A site that mixes exposed nonpolar side chains with charged ones poses a chemical problem: a binder has to cover the greasy patches without burying a charge unpaired or setting it beside its like. The target here, a tetratricopeptide repeat group 5 domain-containing protein from Acrocarpospora pleiomorpha, offered such a surface along its helices and loops. The binder was a 73-residue minibinder with two helices.

Target sequence: MKQGRCEEAVDLWRAHTEDDAFHAYGLFSLLLQHGQLEEATDILRGLLDEGDSTVVQQLAKLLVKQGRVEEAIELWRVRADHGHEIAELELAVVMARSGQEDTLRALVATGSWLAAERLVAVLVDLDRVREAADVLQVHVDNGDGYAATRLAELLTEQGQEEEALKIWRVLADGESGAYAATRLAKLLAEQGGEDELRARVDAGDHGAAEQFIAHFADKAPHQEVERLRRHGLLPHR

Starting binder: KKKKDDDDEDEEDFEEEFEKYRKRERMKQKLMSAYRKARKIYEDFRSSMSAKEVKALMKAINNLFDMLDELTF

Modelled complex:
């Protein structure tokens, strides 16, 4: 009775909307509202086949809601392989939220930074810091400077100071990064690395003098403190 | 209960729901474009940027990624 009236309404709507994509959206909404997920899915797949790439996320959500996770994964994988980066991000998000870690790791293994970023976020939320660092390290090994900075910051925030220092040193020395030099100086100061921080002050590293004075002012030569104040690297007193 | 009024409201609800969906998808595409541009600026210019500029750019990239994540699910 209710099913029969819903099916009649669907048939009537379908007869009036066959030739118009706008009316296909109306049919999709009606089917979804009445819990006809399978037919709603067919509408979205038809729209996708006609070239409407904006339906991919809703189609994938519908597939996941029906427990058809592997179809959703394949949908996004095909589109990601053709360079559709939004599909790549959507796939990574769905895999993460569906607990599909092995599949998400497989996507990361193809070199996808967007998937790696999502996997790192998931791993950090689960306090699996070493695994998150390993994911980032792959991209670092491939020359991704943004990944190297993210890895050094992750290790710093998670208390892996010795490993973070190794990466910050490479970034500060090899790429002339004022940011990396500043972060290295701060971490050295916090870890009591007075001798190395002093060497970086002497080399002119960005932020090194500020950190040295902030943490070791009573050990700094008076002339060094005054030199830094004259050059505007420290507030005047 | 007015059956005609109910049918008209259902049609308006459908149109409003699809318009929200389309606007959300357009917004995601624009944010993804902004994310890619910000990542490219980082790669191309990080050695020429001040520490404050790099920090601000990294924060912007991270914010764009977070917005995309929220809009996706």
């Amino acid at each position: 009775m209710k099913q029969g009236r819903c099916e009649e309404a669907v048939d009537l709507w379908r007869a009036h909307t066959e030739d118009d994509a706008f009316h296909a959206y109306g049919l999709f909404s009606l089917l979804l509202q009445h819990g006809q997920l399978e037919e709603a899915t067919d509408i979205l797949r038809g729209l996708l086949d006609e070239g409407d790439s904006t339906v991919v996320q809703q189609l994938a959500k519908l597939l996941v809601k029906q427990g058809r996770v592997e179809e959703a994964i394949e949908l996004w994988r095909v589109r990601a392989d053709h360079g559709h980066e939004i599909a790549e991000l959507e796939l990574a998000v769905v895999m993460a939220r569906s607990g599909q870690e092995d599949t998400l790791r497989a996507l990361v293994a193809t070199g996808s930074w967007l998937a790696a970023e999502r996997l790192v976020a998931v791993l950090v939320d689960l306090d699996r810091v070493r695994e998150a660092a390993d994911v980032l390290q792959v991209h670092v090994d491939n020359g991704d400077g943004y990944a190297a900075t993210r890895l050094a910051e992750l290790l710093t925030e998670q208390g892996q100071e010795e490993e973070a220092l190794k990466i910050w040193r490479v970034l500060a020395d090899g790429e002339s990064g004022a940011y990396a030099a500043t972060r290295l100086a701060k971490l050295l100061a916090e870890q009591g690395g007075e001798d190395e921080l002093r060497a970086r002050v002497d080399a002119g590293d960005h932020g090194a003098a500020e950190q040295f004075i902030a943490h070791f002012a009573d050990k700094a030569p008076h002339q060094e403190v005054e030199r830094l104040r004259r050059h505007g690297l420290l507030p005047h007193r | 209960k007015k059956k005609k009024d109910d049918d008209d409201e259902d049609e308006e609800d459908f149109e409003e729901e699809f318009e929200k969906y389309r606007k959300r998808e357009r917004m995601k595409q624009k944010l993804m474009s902004a994310y890619r541009k910000a990542r490219k600026i980082y790669e191309d210019f990080r050695s020429s940027m001040s520490a404050k500029e790099v920090k601000a750019l990294m924060k912007a990239i991270n914010n764009l990624f977070d917005m995309l994540d929220e809009l996706t699910f």

Every structure described, and every gain, loss or lack of change, was computed rather than measured. Each candidate carried substitutions in the working design, the best binder up to that point, and was compared with it.

## Candidate 1

R36->E/A51->G/F73->M was computed to be highly unfavorable. No reliable binding mode emerged, so only the old contacts offered clues. Binder R36 had formed a salt bridge with target E85, which a glutamate would be expected to repel. Binder A51 had rested on target A178 and Y179, and binder F73 on target K61, V93, V94 and R97. The substitutions were discarded, their separate effects unknown.

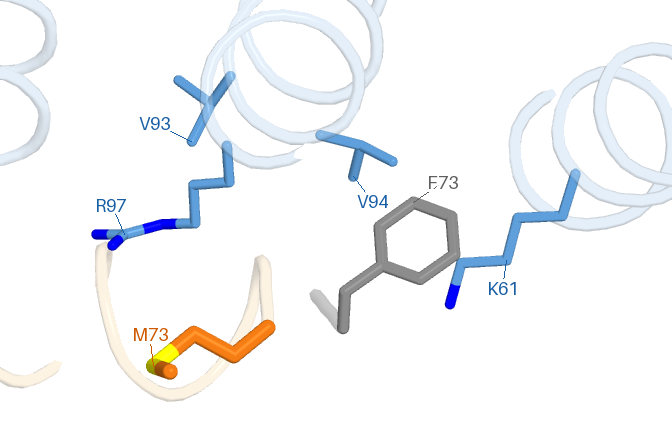
F73->M near target K61, V93, V94 and R97, with the old side chain gray, the new one orange and target residues blue. These views use one predicted model apiece and draw its polar contacts as dashes; the text goes by what most predictions agree on, which may be fewer bonds.

## Candidate 2

Y42->N/F65->L/T72->D was predicted to be very harmful and was dropped. The model could not place it with confidence. Binder Y42 had lain against target Y146 and hydrogen-bonded to T149, while binder F65 had covered target L89, E117 and R118. Losing both rings probably cost packing, and the new aspartate would have sat near target E90.

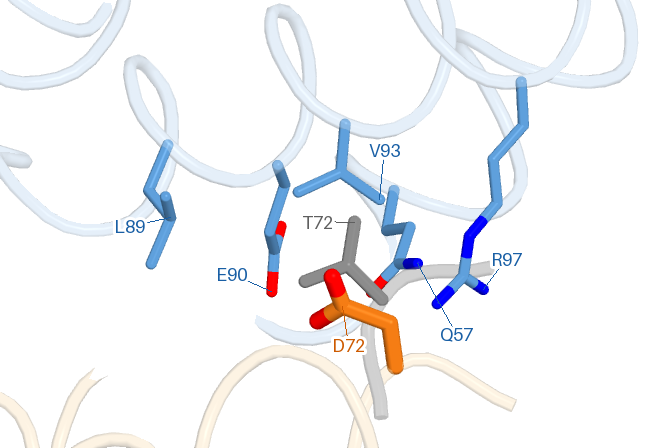
T72->D with target Q57, L89, E90, V93 and R97.

## Candidate 3

For R22->E/E43->Y/S50->D/F73->Y, the computed effect was strongly unfavorable, and the working design stayed. The complex was too uncertain to interpret. Binder R22 and S50 had only grazed the target, but binder E43 had hydrogen-bonded to the backbone of target Y146. Tyrosine at 73 added a hydroxyl to a ring that had met target V93 and V94, possibly a poor match.

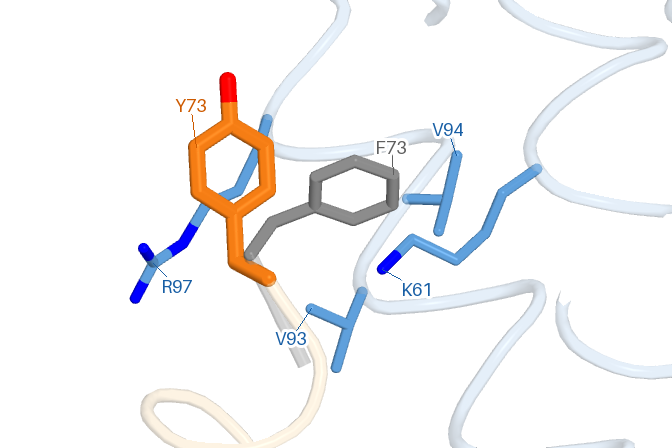
F73->Y with target K61, V93, V94 and R97.

## Candidate 4

R22->M/A51->V/L68->W was predicted to be harmful and was not kept. No dependable pose was found. Binder A51 had already touched target A178 and Y179, and binder L68 target L89, so larger side chains may have crowded either spot.

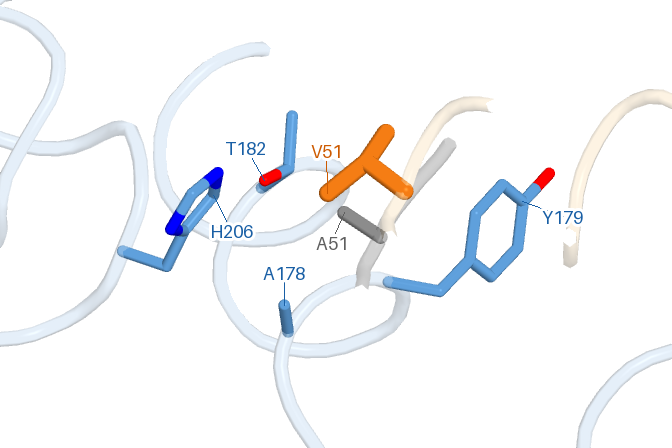
A51->V with target A178, Y179, T182 and H206.

## Candidate 5

R46->L was predicted to be harmless, but brought no gain and was not adopted. The binder traded a salt bridge with target E175 for packing against target S176. Elsewhere, backbone hydrogen bonds involving target Y146 and Q57 disappeared, as did the close approach of binder E43 to target D144. The salt bridge appeared dispensable.

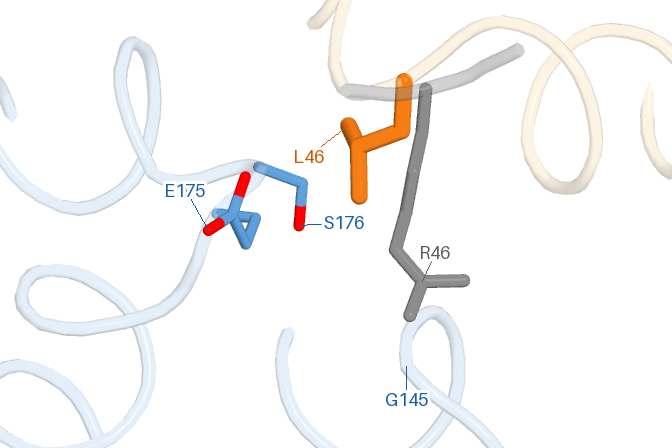
R46->L with target G145, E175 and S176.

## Candidate 6

R39->N/K55->E/F65->Y/L68->V was computed to be severely unfavorable and was set aside. Its placement was uncertain. Binder R39 had packed against target W113 and Y146 while pairing with D144, a double role that short, neutral asparagine could hardly fill. The other substitutions altered side chains that had met target Y179, L89, E117 and R118, and may have contributed.

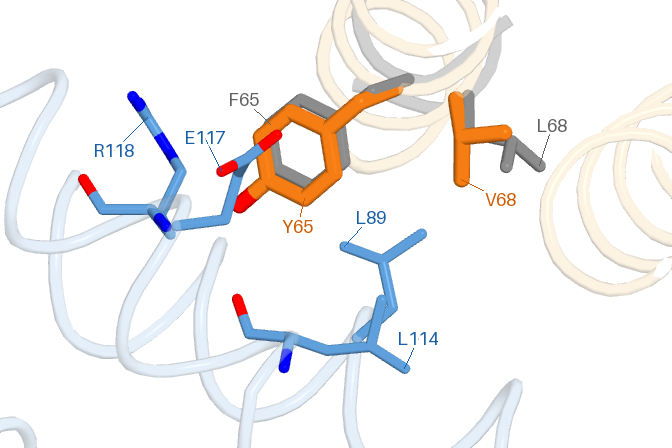
F65->Y/L68->V, laid onto the earlier design's pose, with target L89, L114, E117 and R118.

## Candidate 7

The prediction for R22->K/R39->H/Y42->T/I61->V was very harmful, and none of it was carried forward. No trustworthy complex was obtained. Binder R39, Y42 and I61 had all touched target Y146, and each became shorter. That probably uncovered the tyrosine, while histidine would poorly replace the salt bridge to target D144.

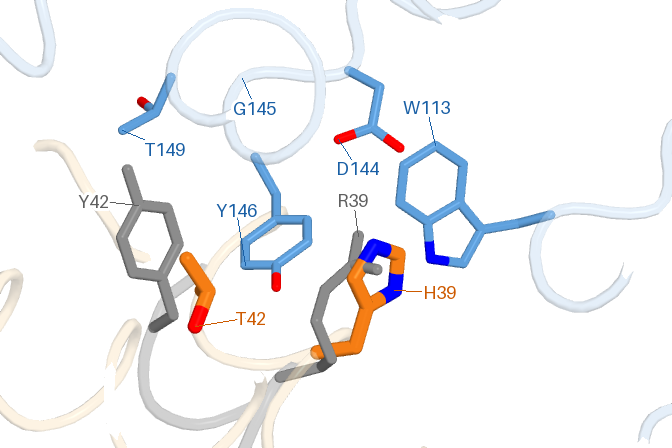
R39->H/Y42->T with target W113, D144, G145, Y146 and T149.

## Candidate 8

A51->Q/L71->F was computed to be unfavorable, leaving the working design unchanged. The binding mode was unresolved. Glutamine put a long polar side chain where alanine had fitted against target A178 and Y179. Binder L71 had hydrogen-bonded to target Q57 through its backbone, which did not reveal what a ring there would do.

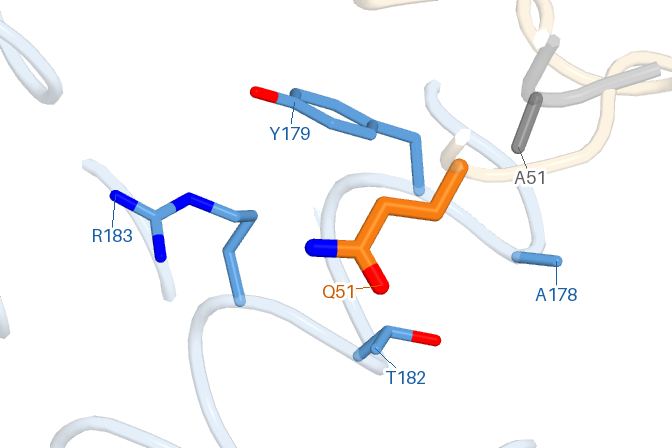
A51->Q with target A178, Y179, T182 and R183.

## Candidate 9

E43->A was predicted to be neutral and was not retained. Alanine removed an acid from beside target D144, but also lost the hydrogen bond to the backbone of target Y146. The two effects may have cancelled. Farther off, binder R24 approached the like-charged target K61, and binder F18 left target F28.

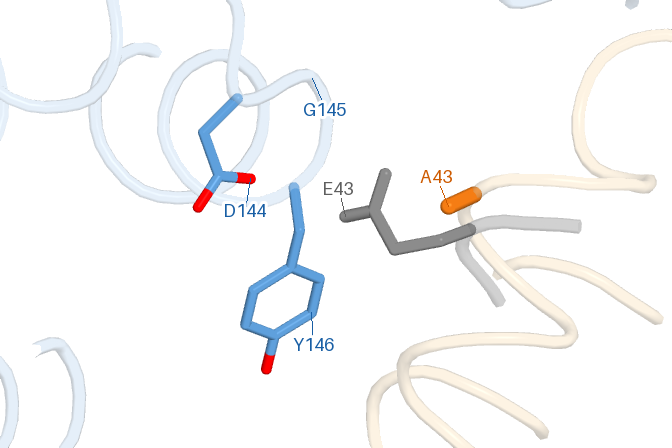
E43->A with target D144, G145 and Y146.

## Candidate 10

M32->F was computed to be favorable and entered the working design. Methionine had packed against target E85, I86 and L114. Phenylalanine kept these partners and also reached target L89, plausibly filling this largely nonpolar patch better. Elsewhere, binder E70 gained a salt bridge with target R97, binder F14 shifted from target S29 to W13, and binder F18 lost target F28.

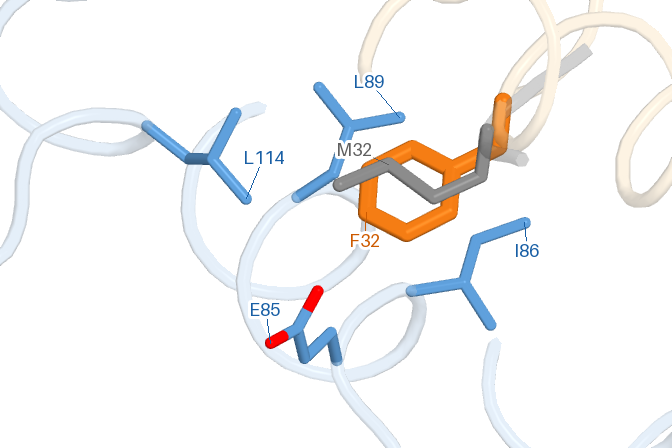
M32->F with target E85, I86, L89 and L114.

## Candidate 11

K1->S/F32->L/Y42->F/K55->E was predicted to be helpful, and all four were carried forward. Binder L32 held target E85, I86 and L114 but lost L89, which binder K28 now touched and binder F65 no longer did. Binder F42 packed on target Y146 and T149 without the former hydrogen bond, suggesting that the ring mattered more than the hydroxyl. Binder E55 still lay against target Y179, and position 1 made no lasting contact. These contacts did not clearly explain the gain.

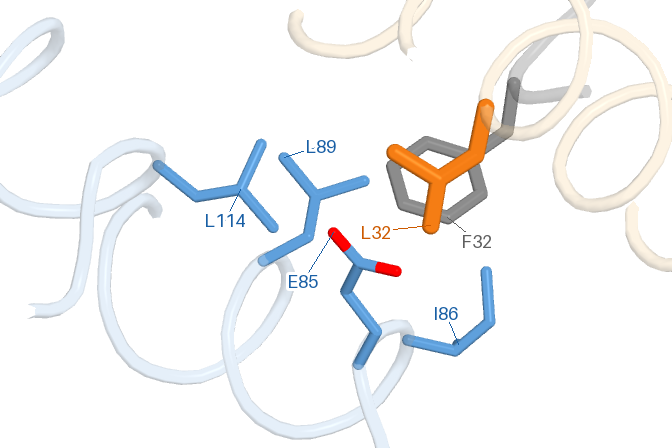
F32->L with target E85, I86, L89 and L114.

## Candidate 12

With E43->N/R46->S, the computed change was favorable, and this became the working design. Binder N43 kept the hydrogen bonds to the backbone of target G145 and Y146, and replaced charge repulsion with a hydrogen bond to target D144. Unlike alanine, an amide could shed the charge and still bond, a plausible reason for the gain, although it was not tested alone. Binder S46 only brushed target S176, where arginine had been packing, and binder R36 gained a salt bridge with target E88.

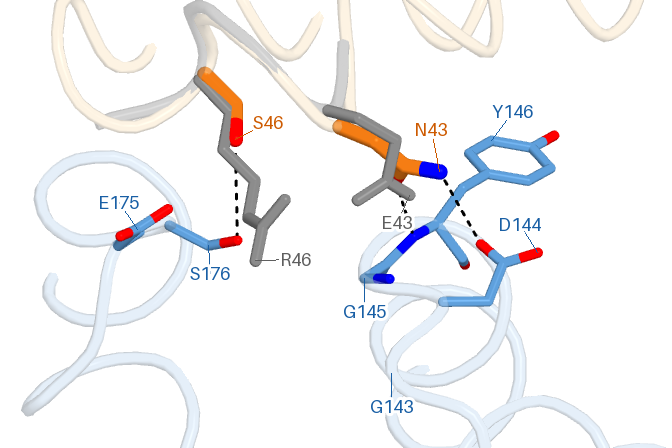
E43->N/R46->S with target G143, D144, G145, Y146, E175 and S176.

## Candidate 13

D10->E/S47->G/M58->D/T72->S was predicted to be harmful and was dropped. Binder M58 had packed on target T149 and Y179. Aspartate instead paired with target R150 but sat near the acidic E153, probably a poor exchange. Binder G47 lost a hydrogen bond to the backbone of target E175. Binder S72 kept target V93 and hydrogen-bonded to E90 but lost Q57, while binder E10 scarcely reached target W13.

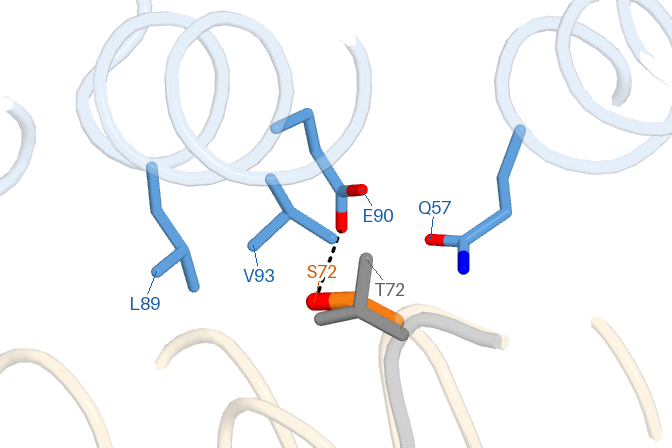
T72->S with target Q57, L89, E90 and V93.

## Candidate 14

K2->M/I61->L/N62->K was computed to be favorable and was adopted. Binder L61 packed against target Y146 as isoleucine had, and binder M58 moved from target Y179 onto Y146. Binder K62 gave up asparagine's hydrogen bond to that tyrosine, and position 2 made no stable contact. Better nonpolar coverage of target Y146 may have outweighed the lost bond, but no single substitution could be credited.

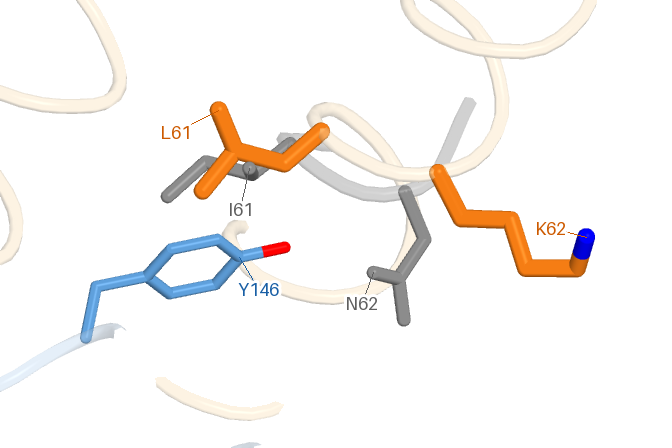
I61->L/N62->K with target Y146.

## Candidate 15

T72->R was predicted to be harmful and was not kept. Threonine had fitted against target E90 and V93. Arginine lost that packing and brought its positive charge close to target R97, which binder F73 stopped touching. Poor fit and repulsion probably both contributed.

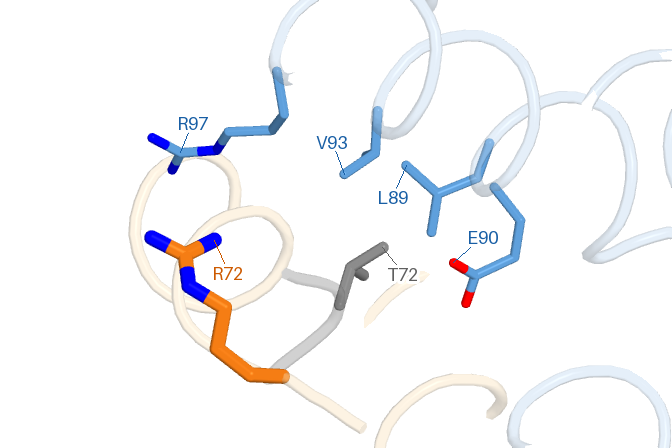
T72->R with target L89, E90, V93 and R97.

## What the predictions favored

Candidate 14 was the best design overall, computed to be far more favorable than the start, with a confidently modelled interface. It carried K1->S/K2->M/M32->L/Y42->F/E43->N/R46->S/K55->E/I61->L/N62->K.

Final binder: SMKKDDDDEDEEDFEEEFEKYRKRERMKQKLLSAYRKARKIFNDFSSSMSAKEVEALMKALKNLFDMLDELTF

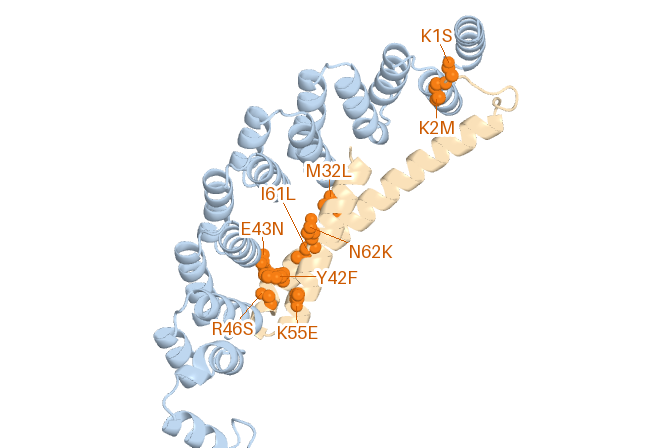
The whole final complex, with the target pale blue, the binder pale orange and side chains that differ from the start as orange spheres.

The predictions favored nonpolar coverage of two central patches. Binder position 32 suited phenylalanine or leucine against target I86, L89 and L114. Around target Y146, the favored arrangement was an aromatic ring at binder 42 and aliphatic side chains at 58 and 61. Binder F14, F18, Y35, F65, L68 and F73 extended the packing, although none was varied alone.

Polar side chains fitted best where they matched their neighbors. Binder R36 paired with target E85 and E88, binder D69 with target R118, and binder R39 with target D144, beside which a neutral amide at binder 43 could hydrogen-bond. Arginine at binder 46 was not needed.

The clearest substitution to avoid was arginine at binder 72, near target R97, where compact threonine was preferred. With less certainty, because the substitutions came in groups, the predictions also argued against replacing binder A51 or F73, shortening R39, removing the ring at 42, or putting an acid at 36, 58 or 72.